# Side-chain replacements in a minibinder against a Streptomyces dioxygenase

A valine on an exposed strand lies at the heart of this site, offering both backbone hydrogen bonds and a greasy side chain. The target is a TauD/TfdA family dioxygenase from an unclassified Streptomyces, and the binder has 65 residues. All structures and binding outcomes here are computed predictions, with no assay behind them.

Target: MGSRVLHIDAPNVEHVPEYTSLLVLRGDPAGGGASLLGDLRAAMARLGEADRHALREPVFFEGRAENLRGVGAPRMPFPVLEDDQDGQMVWVRWAGKMLRDPRNTGRTAVLERFAAALAQTTVAVTLGRGQLLVVDQRRIAHGRTALGPQQGLADGTRRWIMQAKATFDPAAPAHQILAGVAAGRRNDA

Starting binder: MKKIEVDEVVEVPKKFLKILKKDSKKEREEVIKELFKLARKYKAPVIIFDLEKGKAEVTIKKLKK

The binder's second strand pairs with the target strand containing that valine, V134, while its second helix covers the adjoining sheet. Each mutant is built on the incumbent, the best design so far. Replaced residues are the binder's, and the residues they touch are the target's.

## L35H + R40K + I47V + D50Y

L35 touches L132, R40 meets Y19 and F168, I47 pairs backbones with V134, and D50 lies against Q131. The mutant is far inferior by the score and has no reliable placement. A polar histidine beside L132 may be costly, but the replacements cannot be separated.

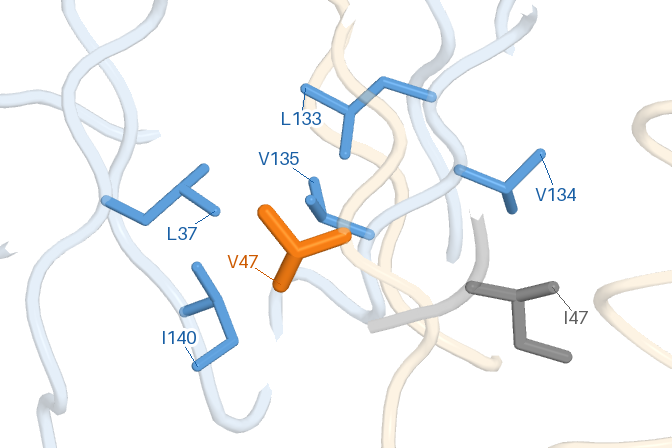
I47V, overlaid on the earlier pose near target L133, V134 and V135, with the old side chain gray, the new orange and target residues blue. These views use one predicted model apiece and draw its polar contacts as dashes; the description keeps to bonds found in a majority of the models.

## E29D + R40P + F49Y + L63Q

E29 rests on M162, R40 on Y19 and F168, F49 on L132 and V134, and L63 among L37, V123 and I140. A much weaker binder is expected. Y49 and P40 keep their partners, but D29 withdraws and Q63 finds no stable contact. Polarity at 63 and a helix-breaking proline are plausible causes.

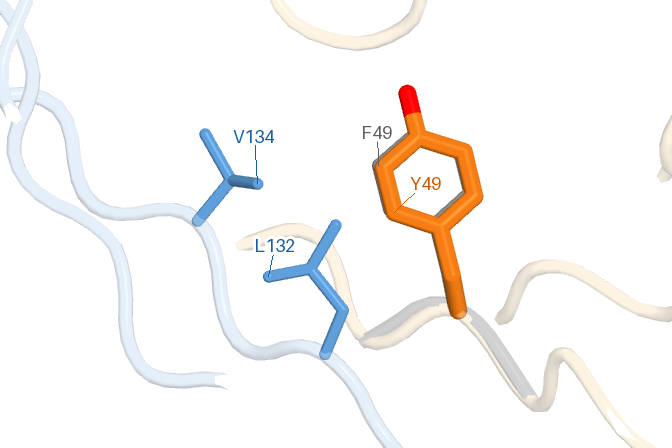
F49Y beside target L132 and V134.

## L20R + I32Y + I47R + K64R

L20 touches G130, I32 touches M162, I47 pairs with V134, and K64 hydrogen-bonds to the Q120 backbone. By the score, this mutant is far inferior. Its docking is uncertain, perhaps because charge and bulk crowd a nonpolar surface.

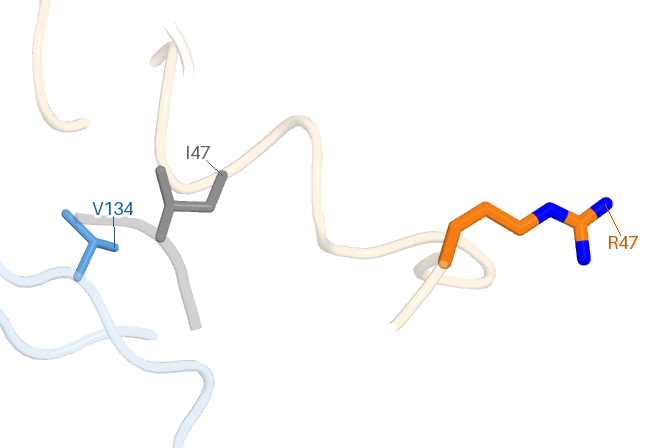
I47R, overlaid on the earlier pose by target V134.

## P45G + I47L + F49I + E52D

P45, I47 and F49 pair with D136, V134 and L132, and E52 forms a salt bridge with R129. Predicted binding weakens sharply. The backbone bonds survive, but G45 loses R139 and I140, I49 loses V134, and the salt bridge disappears. Strand pairing alone seems insufficient.

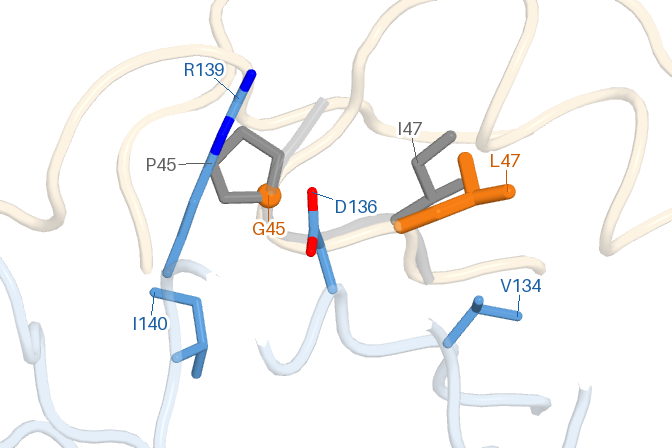
P45G + I47L along target V134, D136, R139 and I140.

## L51F

L51, just past the binder's strand, makes a backbone bond with G130. The mutant is expected to be a stronger binder and becomes the incumbent. F51 keeps that bond and reaches L23 and L132, while binder I32 gains L132 and A164. The larger ring probably fills hydrophobic space that leucine leaves open.

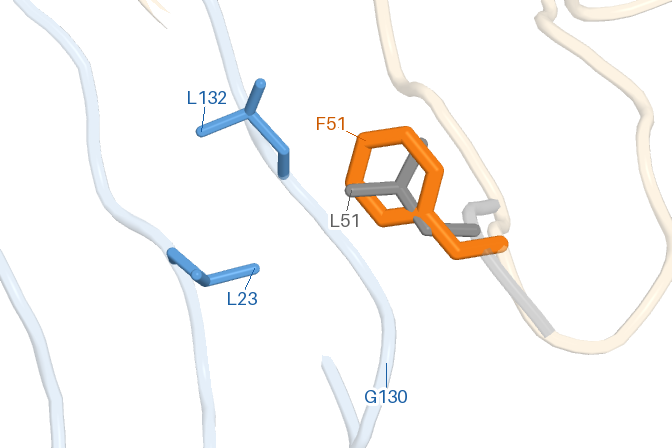
L51F near target L23, G130 and L132.

## R28A

R28, in the second helix, lies across target L25 and M162. This single replacement is far inferior by the score. Alanine only grazes M162, and binder E29 and I32 each lose a contact. Arginine's long chain likely supplies packing that also steadies the helix on the sheet.

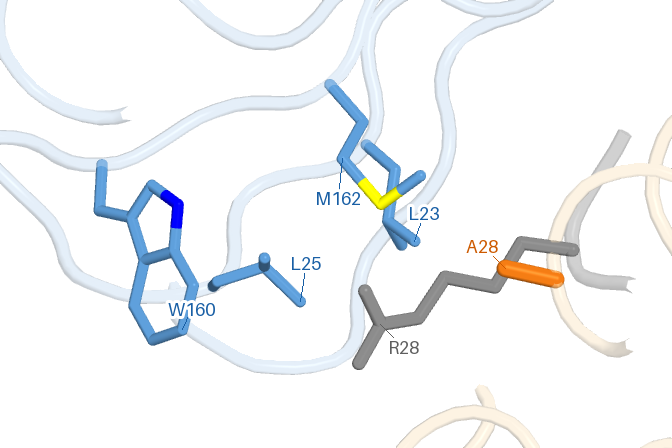
R28A near target L23, L25, W160 and M162.

## E29H

E29 also sits against M162. The score is essentially unchanged, so the incumbent stays. Histidine keeps the contact, suggesting that the negative charge is dispensable.

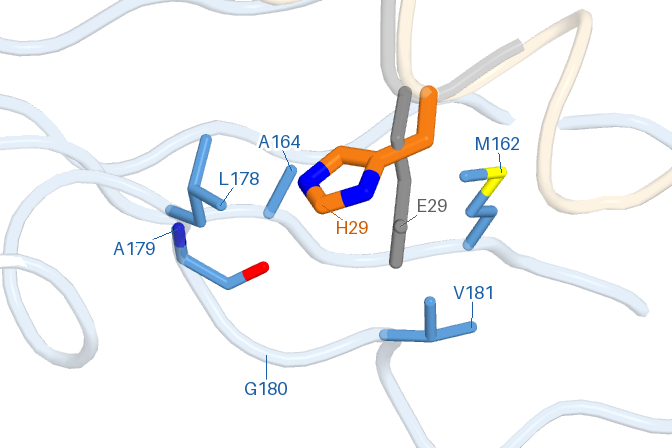
E29H near target M162, A164 and L178.

## K25D + E29L + P45I + K64Y

K25 brushes M162, E29 rests on it, P45 touches R139 and I140, and K64 bonds to the Q120 backbone. Superior by the score, this mutant becomes the incumbent, carrying all four replacements alongside F51.

D25 and L29 both contact M162, and I45 retains proline's partners. Y64 stays against T121 and V123 and hydrogen-bonds to target R46, while binder K2 takes over the Q120 bond. Leucine suits a methionine neighbour and isoleucine favors strands, but no replacement can be credited alone.

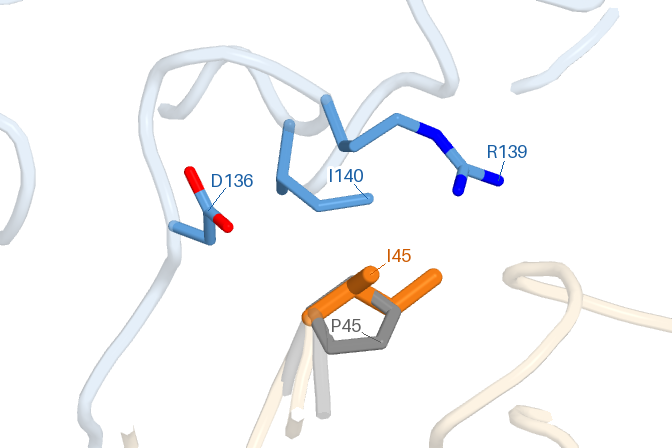
P45I beside target D136, R139 and I140.

## K3L + L20D + L29V + I32M

K3 skims V123, L20 touches G130, L29 touches M162, and I32 now sits on L23 and L132. The prediction is a much weaker binder. D20 gains a salt bridge with R129, but V29 moves to V181 and M32 trades L23 for M162, Q163 and A164. The new contacts may not compensate for the disturbed helix packing.

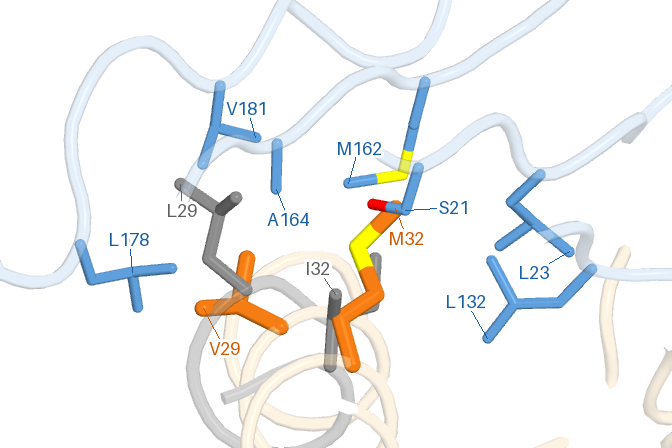
I32M + L29V among target L23, L132, M162 and V181.

## K33H

K33, on the second helix, touches L178. The mutant is level with the incumbent by the score and is not retained. Histidine adds F168, a contact that apparently matters little.

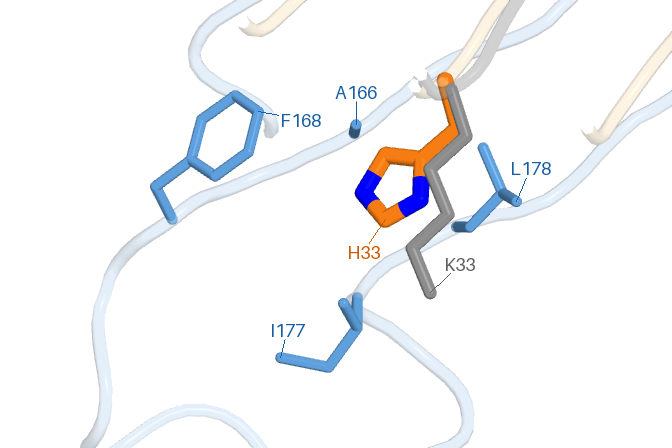
K33H near target F168 and L178.

## D25V + I47A + I48L + K61Q

D25 touches M162, I47 touches V134, I48 meets V125, L127 and L133, and K61 bonds through its backbone to R139. Expected binding hardly changes, and the incumbent stands. V25 keeps M162, and both backbone bonds persist, although A47 and L48 pack less closely. These positions seem to have some latitude.

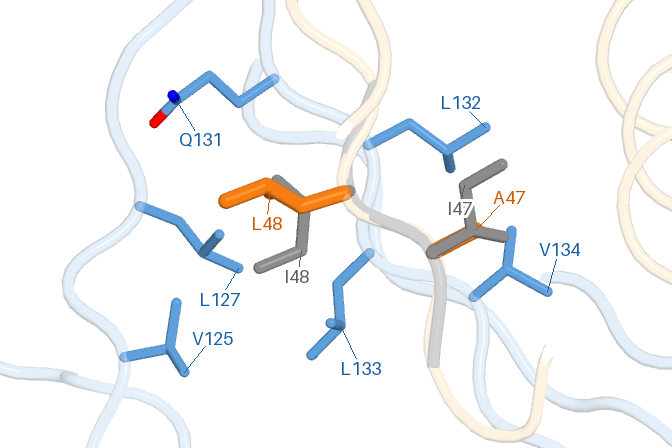
I48L + I47A near target V125, L127, L133 and V134.

## I47L + K61Y + K62M + Y64L

I47 pairs with V134, K61 bonds to R139, K62 grazes target D39 and R139, and Y64 engages R46, T121 and V123. The mutant is inferior by the score. The first three positions keep their contacts, whereas L64 merely brushes T121 and binder K2 lets go of Q120. Losing tyrosine's ring and hydroxyl is a likely contributor.

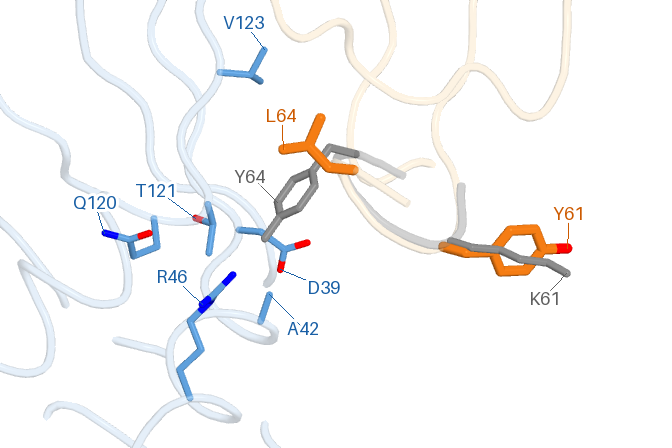
Y64L + K61Y near target D39, R46, T121 and V123.

## R40K

R40 lies against target Y19 and F168. Predicted binding is about equal, and arginine stays. Lysine reaches both rings, so either long basic chain appears adequate. Alone, it does not explain the first mutant's decline.

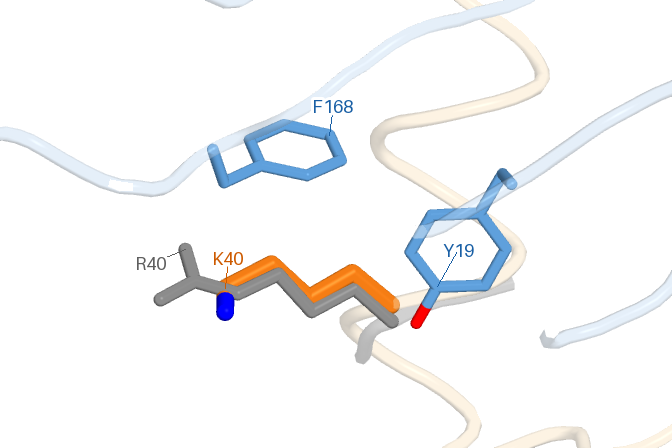
R40K beside target Y19 and F168.

## K2A + R28K + V46F + K61Q

K2 bonds to Q120, R28 covers target L25 and M162, V46 touches L37 and I140, and K61 bonds to R139. A weaker binder is expected. K28 and Q61 preserve their contacts, but A2 loses Q120 and F46 exchanges I140 for L133 and V135. Binder L63 and Y64 each lose a hydrogen bond, so the bulky ring may nudge the tail aside.

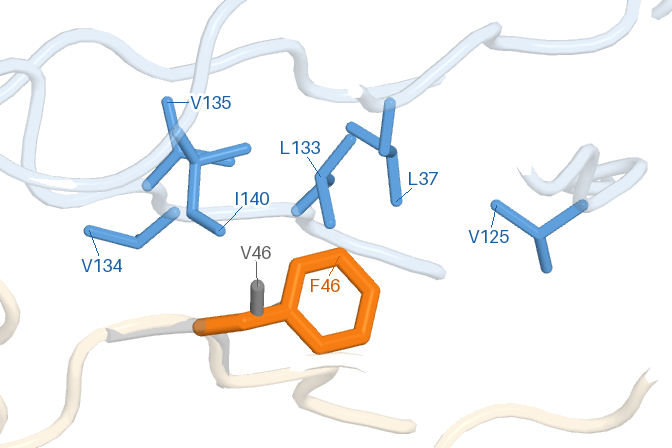
V46F among target L37, L133, V135 and I140.

## I47V + E52I + I60R + K65N

I47 pairs with V134, E52 and I60 lightly touch R129 and R139 respectively, and K65 has no lasting partner. The score shows no real difference, leaving the incumbent in place. V47 keeps its backbone bond and I52 settles on G130. The three loop positions are probably too peripheral to matter much.

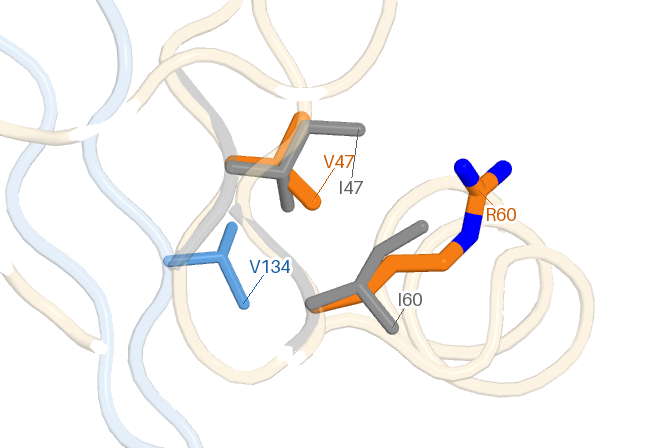
I47V + I60R, with target V134.

## K33Y

The incumbent's K33 contacts only L178. This mutant is expected to bind about as well and is set aside. Tyrosine spreads over A166, F168, I177 and L178, and the contacts do not explain why this brings no gain.

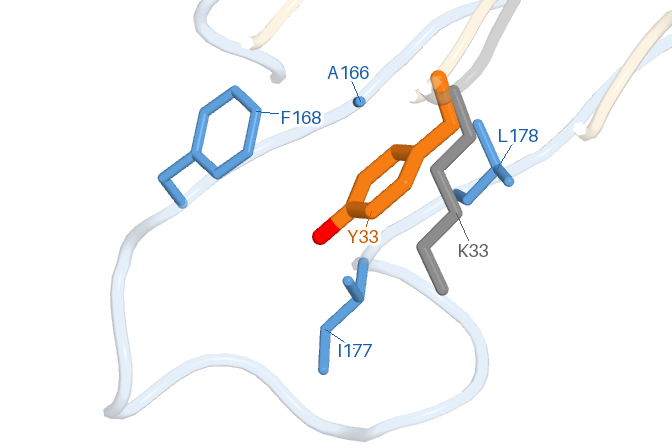
K33Y against target A166, F168, I177 and L178.

## I4L + F16L + I47V + V58I

I4 skims target L37, V123 and V125, and I47 pairs with V134, while F16 and V58 make no persistent target contact. By the score it is a tie, and the incumbent holds. L4 rests on V125 and V47 again keeps the pairing. These swaps likely preserve enough hydrophobic character.

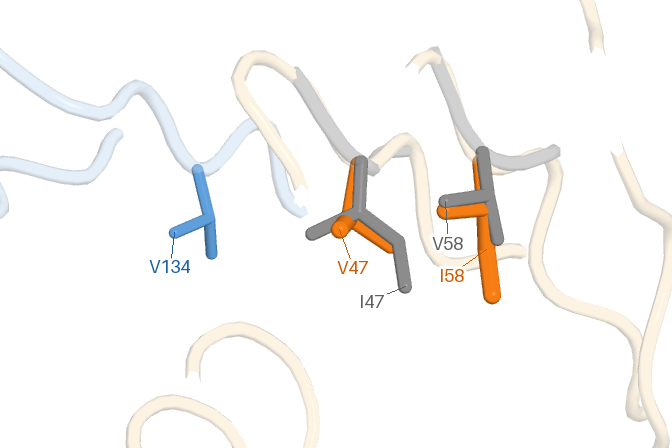
I47V + V58I, with target V134.

## K2E + K3R + A44E + V46E

K2 bonds to Q120, K3 grazes V123, A44 grazes target Y19 and D136, and V46 touches L37 and I140. The mutant is far inferior by the score. R3 gains V123, but E2 and E44 disengage, and binder F51 loses L23 and L132. E46 remains against L37 and I140, where burying a carboxylate is probably costly.

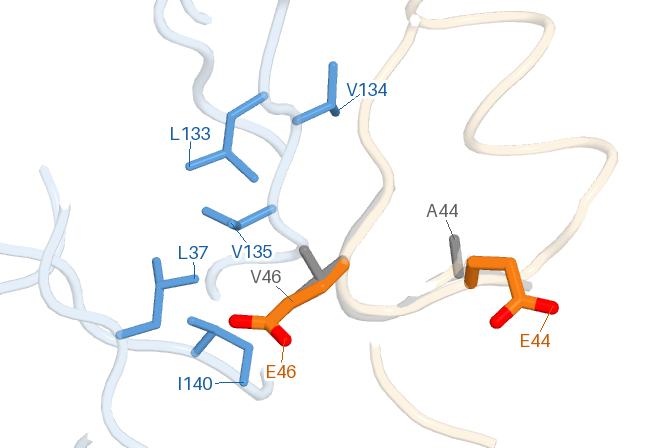
V46E + A44E near target L37, V135 and I140.

## What the target wants

The best design is K25D + E29L + P45I + L51F + K64Y. It is far superior to the start by the score, with a confidently predicted interface.

Final binder: MKKIEVDEVVEVPKKFLKILKKDSDKERLEVIKELFKLARKYKAIVIIFDFEKGKAEVTIKKLYK

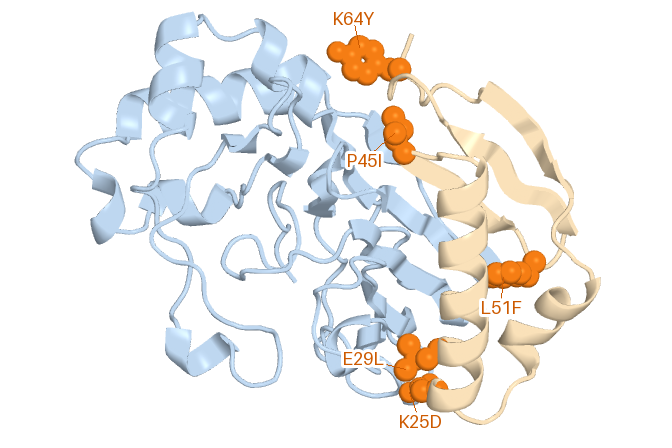
The final complex, with the target pale blue, the binder pale orange and side chains that differ from the start as orange spheres.

The predictions favor a binder strand whose positions 45, 47, 49 and 51 pair with target D136, V134, L132 and G130, backed by nonpolar side chains. The clearest single-residue evidence supports phenylalanine at 51, reaching target L23 and L132, and a long chain such as arginine at 28, covering target L25 and M162.

Binder I32, L35 and F36 cover the hydrophobic sheet, although F36 is never varied. A compact nonpolar residue at 46 and leucine at 63 suit target L37 and I140, and tyrosine at 64 offers target R46 a hydrogen bond. Position 33 accepts lysine, histidine or tyrosine, 40 accepts either arginine or lysine, and 47 tolerates smaller nonpolar residues.

The predictions disfavor truncating 28. Less certainly, because these replacements come in groups, they also disfavor charge at 46 or 47, polar residues at 35 or 63, glycine at 45 and proline within the second helix.